A tryptophan in a loop marks one end of this binding site on an N-acetyltransferase from Parashewanella. The binder is a helical miniprotein of 94 residues. Every structure and every effect on binding described here is computed, and none is measured.

Target sequence: MPDLMYREAKTQDWNFINLLNVNELKEHLNALWPYQNDRDQLSRIKRSKFYQCHSKIITYQDVDIGYISMKNTDTELVIEEFVLWYDDDEDEIATSVIEQLIIEPLTSGAQVISKARLNHPQIEVYERLGFRRYLETENRVYLRKII

Starting binder: SEKRRLLKRALALASELFDELDEAEKAGDKEQVKTLFSVLVTLRNFGEAAAQSSAERVRSGEFDIPEEVARAKAALGDQNPDAIEVLDAIAKLN

Backbone model:
Amino acid sequence: MPDLMYREAKTQDWNFINLLNVNELKEHLNALWPYQNDRDQLSRIKRSKFYQCHSKIITYQDVDIGYISMKNTDTELVIEEFVLWYDDDEDEIATSVIEQLIIEPLTSGAQVISKARLNHPQIEVYERLGFRRYLETENRVYLRKII
Amino acid sequence: SEKRRLLKRALALASELFDELDEAEKAGDKEQVKTLFSVLVTLRNFGEAAAQSSAERVRSGEFDIPEEVARAKAALGDQNPDAIEVLDAIAKLN
């Protein structure tokens, strides 16, 4: 994908990331409405997401189309969030992002963990890239690949 | 393309609305918070619908963008003419 580019997410990208997560933010606020005594709760949730993850903005043909958030632990790379606005019929963009940002840069033997909502189309993208399911909860599927 | 330009306009609007959302939360204005979330969710769903490969492959979770726009406009009333203009353009595209 020659038109696919990446940049480190910065504070000016907060509103883009928050838009892509707006349903999650709404769910958090709705859970707190009966007990809302703290008038900056939304700000805290947004700040927490941004500072806990290393995020890259994904651009296609000079348009921001999504982001990917990753966290390194001592033993593995965890893909915490991977959200695209622009996806094609064959998930070609999603495949290219994971190949270019995750698989190609890592050393042989490295472990990568990904997660997706139950039945999300991106699960098939991960599986075609050699990720295997290893845990399933009520609303999440966790996948793992050894590079 | 017109869809890409509209998505850029939607993102610019979302940026402004998140600032208004923070102010509404600080003011304790729960009705304004609900209104702003309705618009923001509509913008998010438009972006996701625009990115989906085919409506026939996403049966459950398919978005009714014109209906969402109508609901968001009703909640806004006349308070944000720029948001109404963006929402109208979104509905026409869908």

That tryptophan is the target's Trp85. From there the site crosses a helical surface bearing Leu19 and Val22 and reaches the stretch from Arg39 to Leu42. The binder meets it with its first two helices. Each design makes several swaps in the baseline, the best binder so far, and swaps always refer to binder positions.

Problem: Could you tell me whether F18Y+K26M+K34L tends to improve or spoil binding?

Solution: It is predicted to spoil it badly, and no reliable pose emerges. The binder's Phe18 lies against the target's Asn15, Asn18, Leu19, Val22 and Leu25, where an added hydroxyl may be hard to bury. The other swaps remove lysines, one of which makes a backbone hydrogen bond with the target's Arg39.

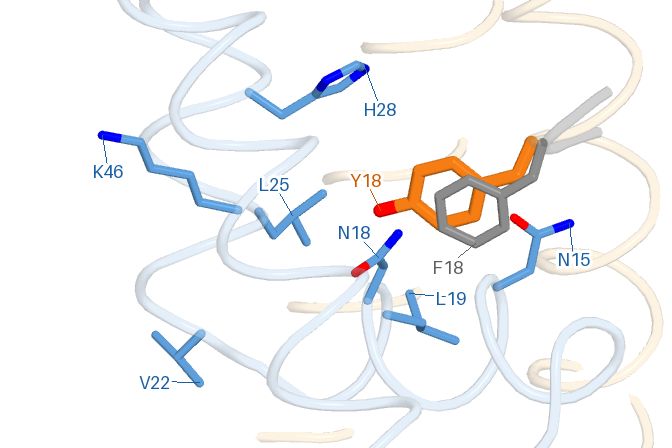
F18Y near the target's Asn15, Leu19 and Val22, with the old side chain gray, the new one orange and target residues blue. These views use one predicted model apiece and draw its polar contacts as dashes; the discussion ignores those that don't recur across predictions.

Problem: How would D19I+A27Y+E48R change the binder's engagement with the target?

Solution: Predicted engagement weakens sharply, with no dependable placement. The original residues only graze the target's Asn15, Arg39 and Trp85, respectively, so lost contacts do not explain the result.

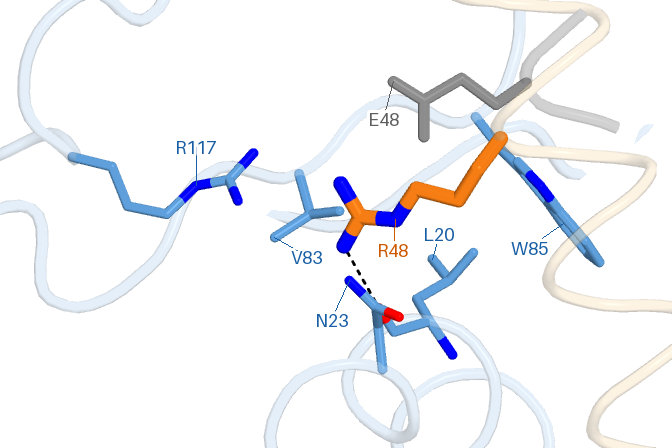
E48R near the target's Trp85 and Arg117.

Problem: What's the binding verdict on F18M+E25M+F37R+A51Y?

Solution: Very unfavorable, with much weaker predicted binding and an unresolved pose. The binder's Glu25 hydrogen-bonds to the backbone of the target's Gln41 and Leu42, which methionine cannot readily imitate. Arginine also brings charge where the binder's Phe37 covers the target's Val22, Leu25 and Leu29. With Phe18 replaced and Ala51 enlarged in the binder too, no single cause stands out.

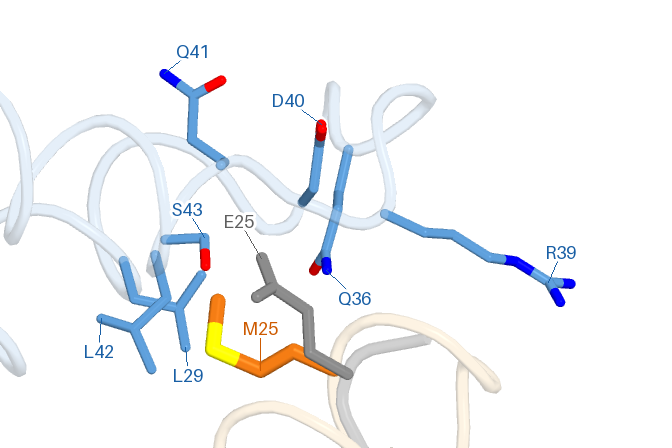
E25M on the earlier pose, near the target's Arg39, Gln41 and Leu42.

Problem: Does E25L+K26L+F37Y+S53I tend to help or harm binding?

Solution: It is expected to harm it. Leucine at binder position 25 packs against the target's Leu29 and Leu42 but gives up the backbone hydrogen bonds. The binder's Tyr37 gains a hydrogen bond to the target's Asn23 while losing Leu25, Leu29 and Leu42. New packing by the binder's Leu26 apparently cannot compensate.

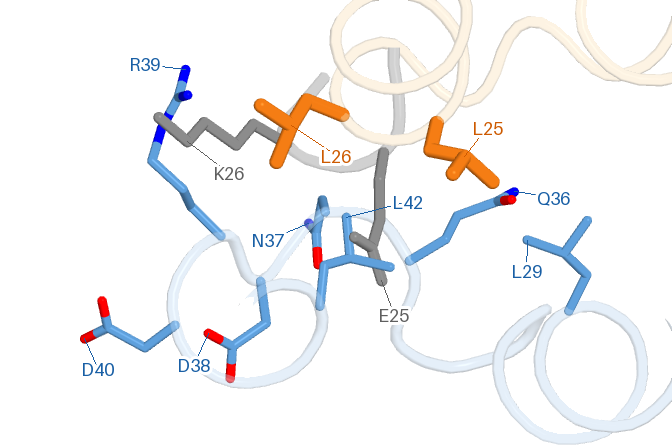
E25L+K26L near the target's Leu29, Arg39 and Leu42.

Problem: What would A14G+L40I+S54A do to engagement?

Solution: It greatly weakens modelled engagement, leaving the binder's position uncertain. The binder's Ala14 and Leu40 both rest on the target's Leu19. Glycine removes a methyl group and isoleucine moves a branch toward the backbone, so these swaps may loosen both the fit and the helices.

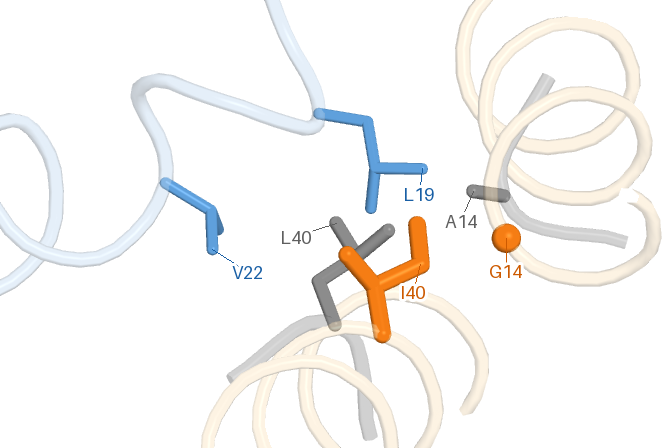
L40I+A14G near the target's Leu19 and Val22.

Problem: What's the verdict on D22E+K34D+E48Q?

Solution: Favorable, with stronger predicted binding, and this design becomes the baseline. The binder's longer Glu22 keeps the salt bridge to the target's Lys46 and also reaches Ser43. Its Gln48 hydrogen-bonds to the backbone of the target's Trp85, perhaps because an amide can donate a hydrogen where a carboxylate cannot. The binder's Asp34 only brushes the target's Asn30, to which the binder's Lys30 gains a hydrogen bond. The swaps share the credit.

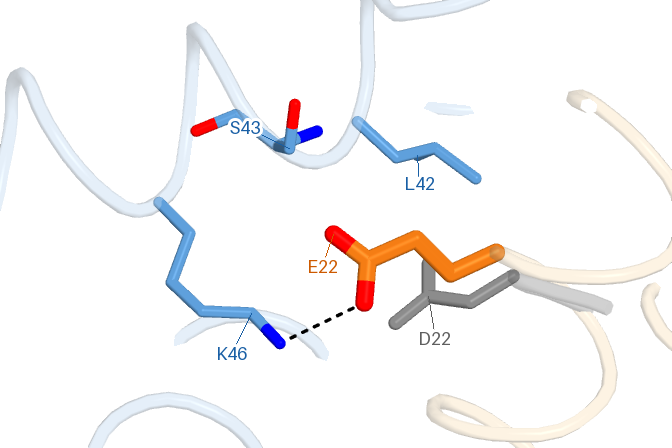
D22E near the target's Leu42, Ser43 and Lys46.

Problem: Could you say whether R4K+E25K+L40M+E62Y improves or spoils binding?

Solution: It is predicted to spoil it severely, with no trustworthy pose. In the baseline, the binder's Glu25 bonds to the backbone of the target's Asp40, Gln41 and Leu42. Lysine reverses that charge beside the target's Arg39, a plausible cause, though the binder residues touching the target's Gln61 and Leu19 change as well.

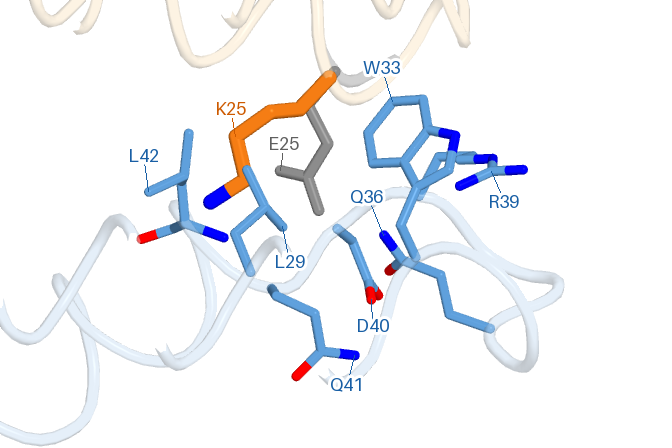
E25K on the earlier pose, near the target's Arg39, Asp40 and Gln41.

Problem: How would L7R+A14M+S15T+R44L alter engagement?

Solution: Computed engagement falls steeply, and no convincing complex forms. Charge arrives where the binder's Leu7 meets the target's Val63 and Trp85. The binder's Ala14 and Arg44 both lie against the target's Leu19, which methionine may crowd and leucine may struggle to reach. Threonine could also disturb the binder's hydrogen bonding to the target's Asn15.

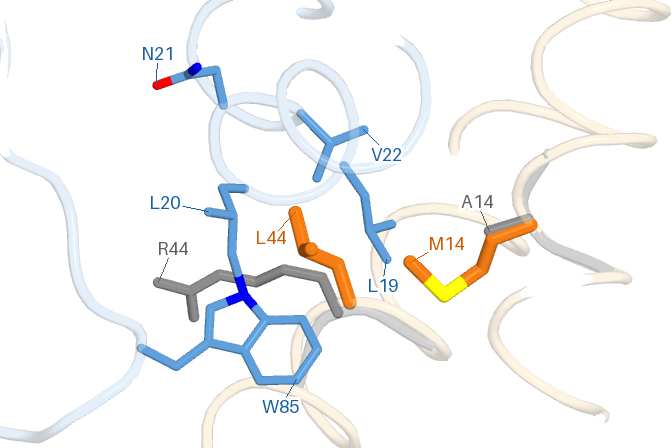
R44L+A14M on the earlier pose, near the target's Leu19 and Val22.

Problem: Where does R4N+F18K+E25Q leave binding?

Solution: Far weaker in the prediction, without a settled pose. Lysine replaces the binder's ring over the target's Leu19, and asparagine may be too short to reach the target's Gln61. Glutamine keeps the shape of the binder's Glu25 but drops the charge, which probably matters for gripping backbone NH groups.

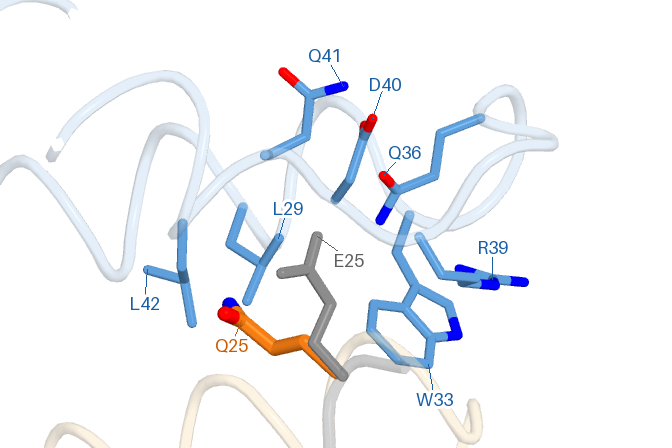
E25Q on the earlier pose, near the target's Asp40, Gln41 and Leu42.

Problem: Does D19K+K30L+A51E tend to improve or spoil binding?

Solution: It is expected to spoil it badly, and the placement is unreliable. Leucine cannot keep the hydrogen bond from the binder's Lys30 to the target's Asn30. The new binder Lys19 may repel the target's Lys46, while Glu51 puts charge beside the target's aromatic Trp85 and Tyr86.

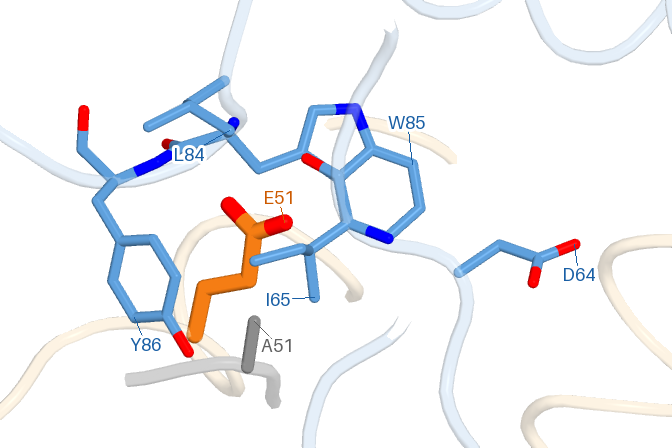
A51E on the earlier pose, near the target's Trp85 and Tyr86.

Problem: How would V33T+F37A+R44H change engagement?

Solution: Predicted engagement drops sharply, with no clear pose. Alanine strips away the binder's ring covering the target's Val22, Leu25, Lys26 and Leu29. Threonine adds polarity against the target's Trp33, and histidine offers less reach toward its Leu19. All three plausibly erode the second helix's packing.

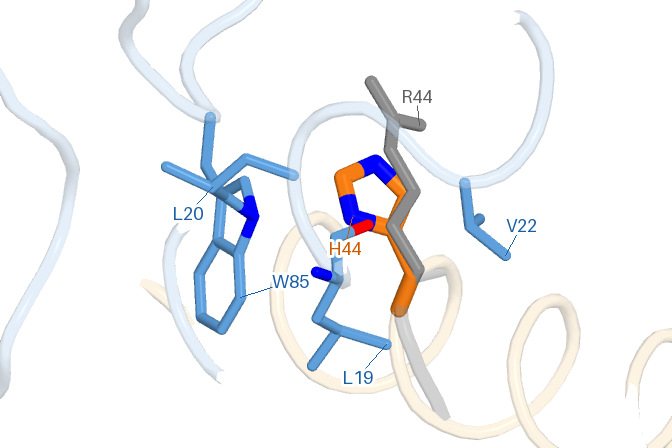
R44H on the earlier pose, near the target's Leu19, Val22 and Trp85.

Problem: What's the binding verdict on V33L+R44A+R57Y?

Solution: Very unfavorable, with much weaker modelled binding in a shifted pose. The binder's Leu33 still meets the target's Trp33, but its Ala44 keeps only Val22 and loses Leu19. Its Tyr57 merely skims the target's Arg117. The binder's unchanged Glu25 also loses its bond to the target's Asp40 backbone, suggesting that the disturbance spreads along the interface.

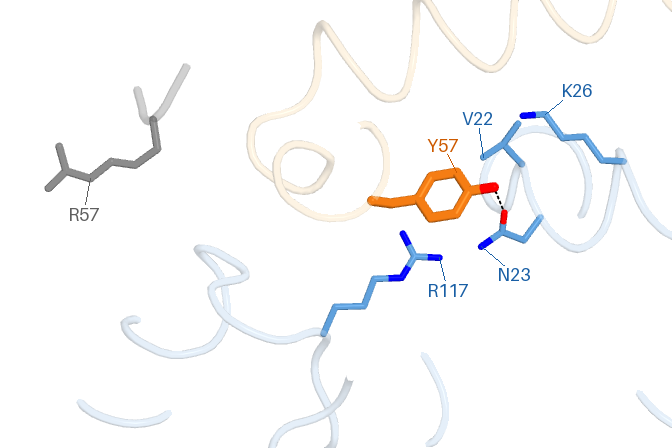
R57Y with the old binder laid onto the new pose, near the target's Asn23 and Arg117.

Problem: Could you tell me whether R4K+E22M+R44K+S54Q improves or spoils binding?

Solution: It seems to do neither in the prediction, so the baseline stays. The binder's Lys44 keeps the packing on the target's Leu19 and Val22 and adds a backbone hydrogen bond with Trp85. Its Met22 trades the salt bridge for contact with the target's Leu42, while its Lys4 loses the bonds to the target's Gln61. Either gains offset losses or these polar links are dispensable.

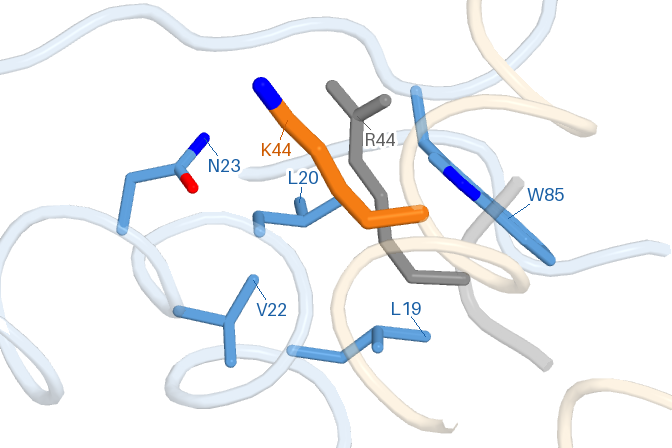
R44K near the target's Leu19, Val22 and Trp85.

Problem: What would F18S+G28I+D29Y do to engagement?

Solution: It greatly weakens computed engagement, leaving no credible pose. Serine is probably too small and polar to replace the binder's Phe18 against the target's Asn15, Asn18 and Leu19. The binder's Gly28 and Asp29 hardly touch the target, but bulkier residues could distort their loop between the contacting helices.

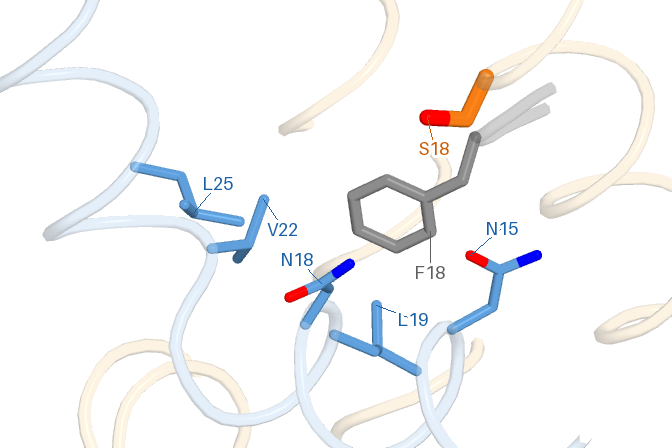
F18S on the earlier pose, near the target's Asn15, Asn18 and Leu19.

Problem: What's the verdict on L7I+S54I+A70E+L93V?

Solution: Favorable, with stronger predicted binding, and this design is the new baseline. The binder's Ile54 packs on the target's Val63, where serine had no lasting contact, while its Ile7 eases away from Val63 and Trp85. The binder's Leu43 and Ala55 gain contact with the target's Leu19 and Tyr60, respectively, though its Val41 loses the target's Val22. Added nonpolar packing is a likely reason, but the swaps at 70 and 93, off the interface, may contribute indirectly.

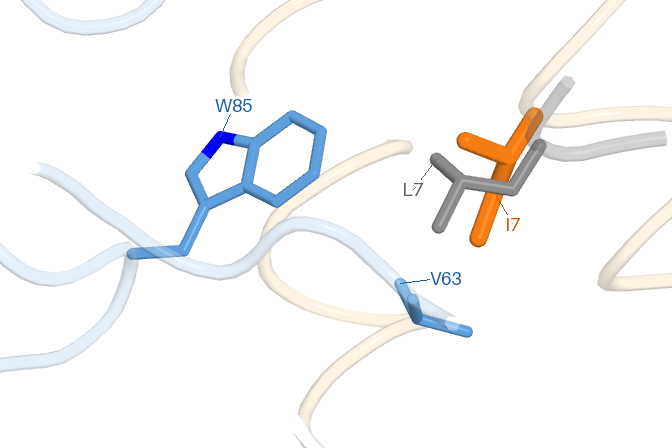
L7I near the target's Val63 and Trp85.

Problem: Does R4H+K26Q+Q48L tend to help or harm binding?

Solution: It is expected to harm it. The binder's His4 keeps the target's Val63 but loses the hydrogen bond to the Gln61 backbone. Its Leu48 keeps the target's Trp85 but loses Tyr86, and position 26 changes little. Since an earlier design loses the Gln61 bonds without a net cost, that loss alone may not explain the decline.

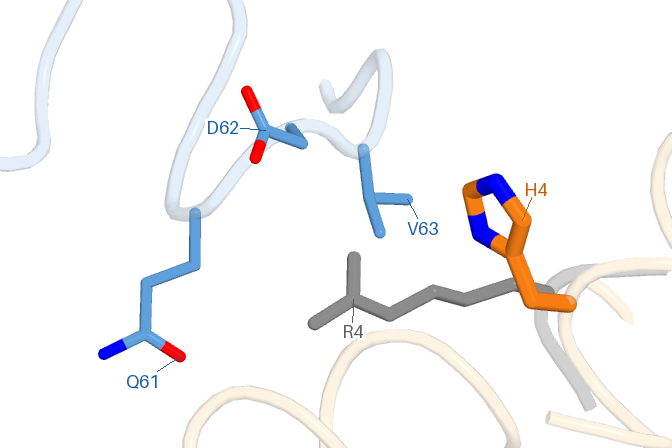
R4H near the target's Gln61, Asp62 and Val63.

Problem: How would E25N+L40V+Q48Y change engagement?

Solution: Predicted engagement weakens drastically, and the pose is undetermined. Asparagine lacks the length and charge with which the binder's Glu25 holds the target's backbone from Asp40 to Leu42. Valine may fall short of the target's Leu19, and tyrosine may crowd its Trp85 and Tyr86.

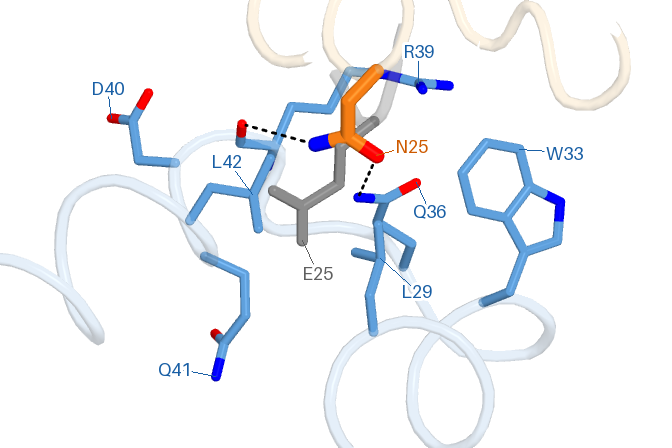
E25N near the target's Asp40, Gln41 and Leu42.

Problem: What's the binding verdict on F18M+K30H+R44I+A55V?

Solution: Very unfavorable, with far weaker predicted binding and no reliable arrangement. The binder's Phe18 and Arg44 both cover the target's Leu19 and Val22, and the nonpolar replacements may lack the right shape. The binder residues meeting the target's Asn30, Trp33 and Tyr60 also change, so the cause remains open.

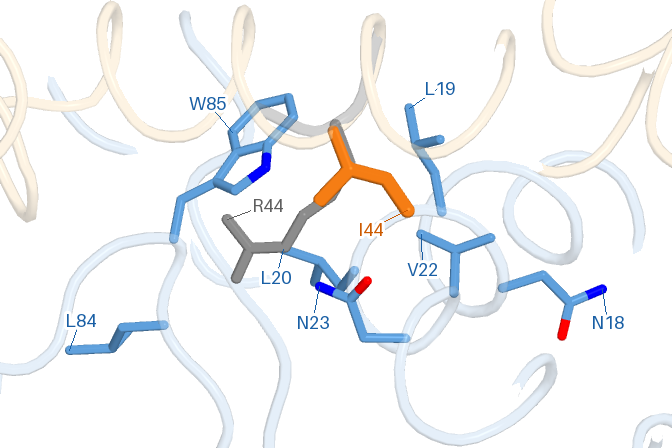
R44I on the earlier pose, near the target's Leu19, Val22 and Trp85.

The best design carries D22E+K34D+E48Q and L7I+S54I+A70E+L93V. It is predicted to bind far better than the start, with a confidently modelled interface.

Final binder: SEKRRLIKRALALASELFDELEEAEKAGDKEQVDTLFSVLVTLRNFGQAAAQSIAERVRSGEFDIPEEVERAKAALGDQNPDAIEVLDAIAKVN

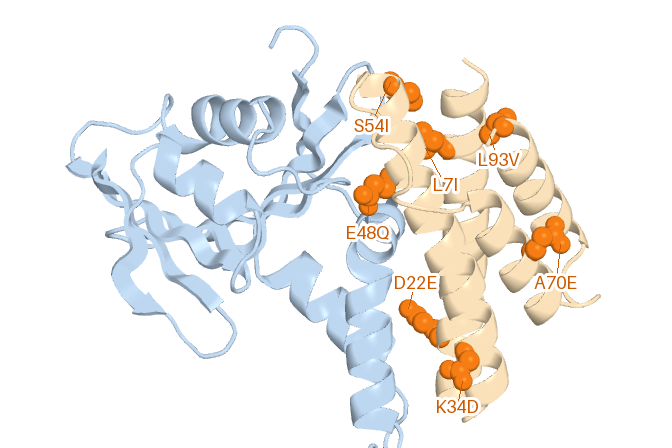
The final complex, with the target pale blue, the binder pale orange and side chains that differ from the start as orange spheres.

Because swaps always come in groups, preferences at single positions are inferences. The predictions favor a close nonpolar fit over the target's helical surface from Leu19 to Leu29, supplied by the binder's Phe18, Phe37, Leu40 and small Ala14. They favor glutamate at binder position 25 to grip the target's backbone from Asp40 to Leu42. Binder position 44 seems to need a long, flexible, basic side chain, either arginine or lysine.

Toward the edges, the favored binder has Gln48 and a small Ala51 beside the target's Trp85, Ile54 on the target's Val63, and Lys30 and Val33 against the target's Trp33. Its Glu22, Arg57 and Arg59 form salt bridges with the target's Lys46, Asp91 and Asp88, respectively, although the first appears replaceable.

The predictions argue against replacing either of the binder's contacting phenylalanines, altering its Glu25 even to glutamine, reshaping its Ala14 or Leu40, or shortening the side chain at its position 44.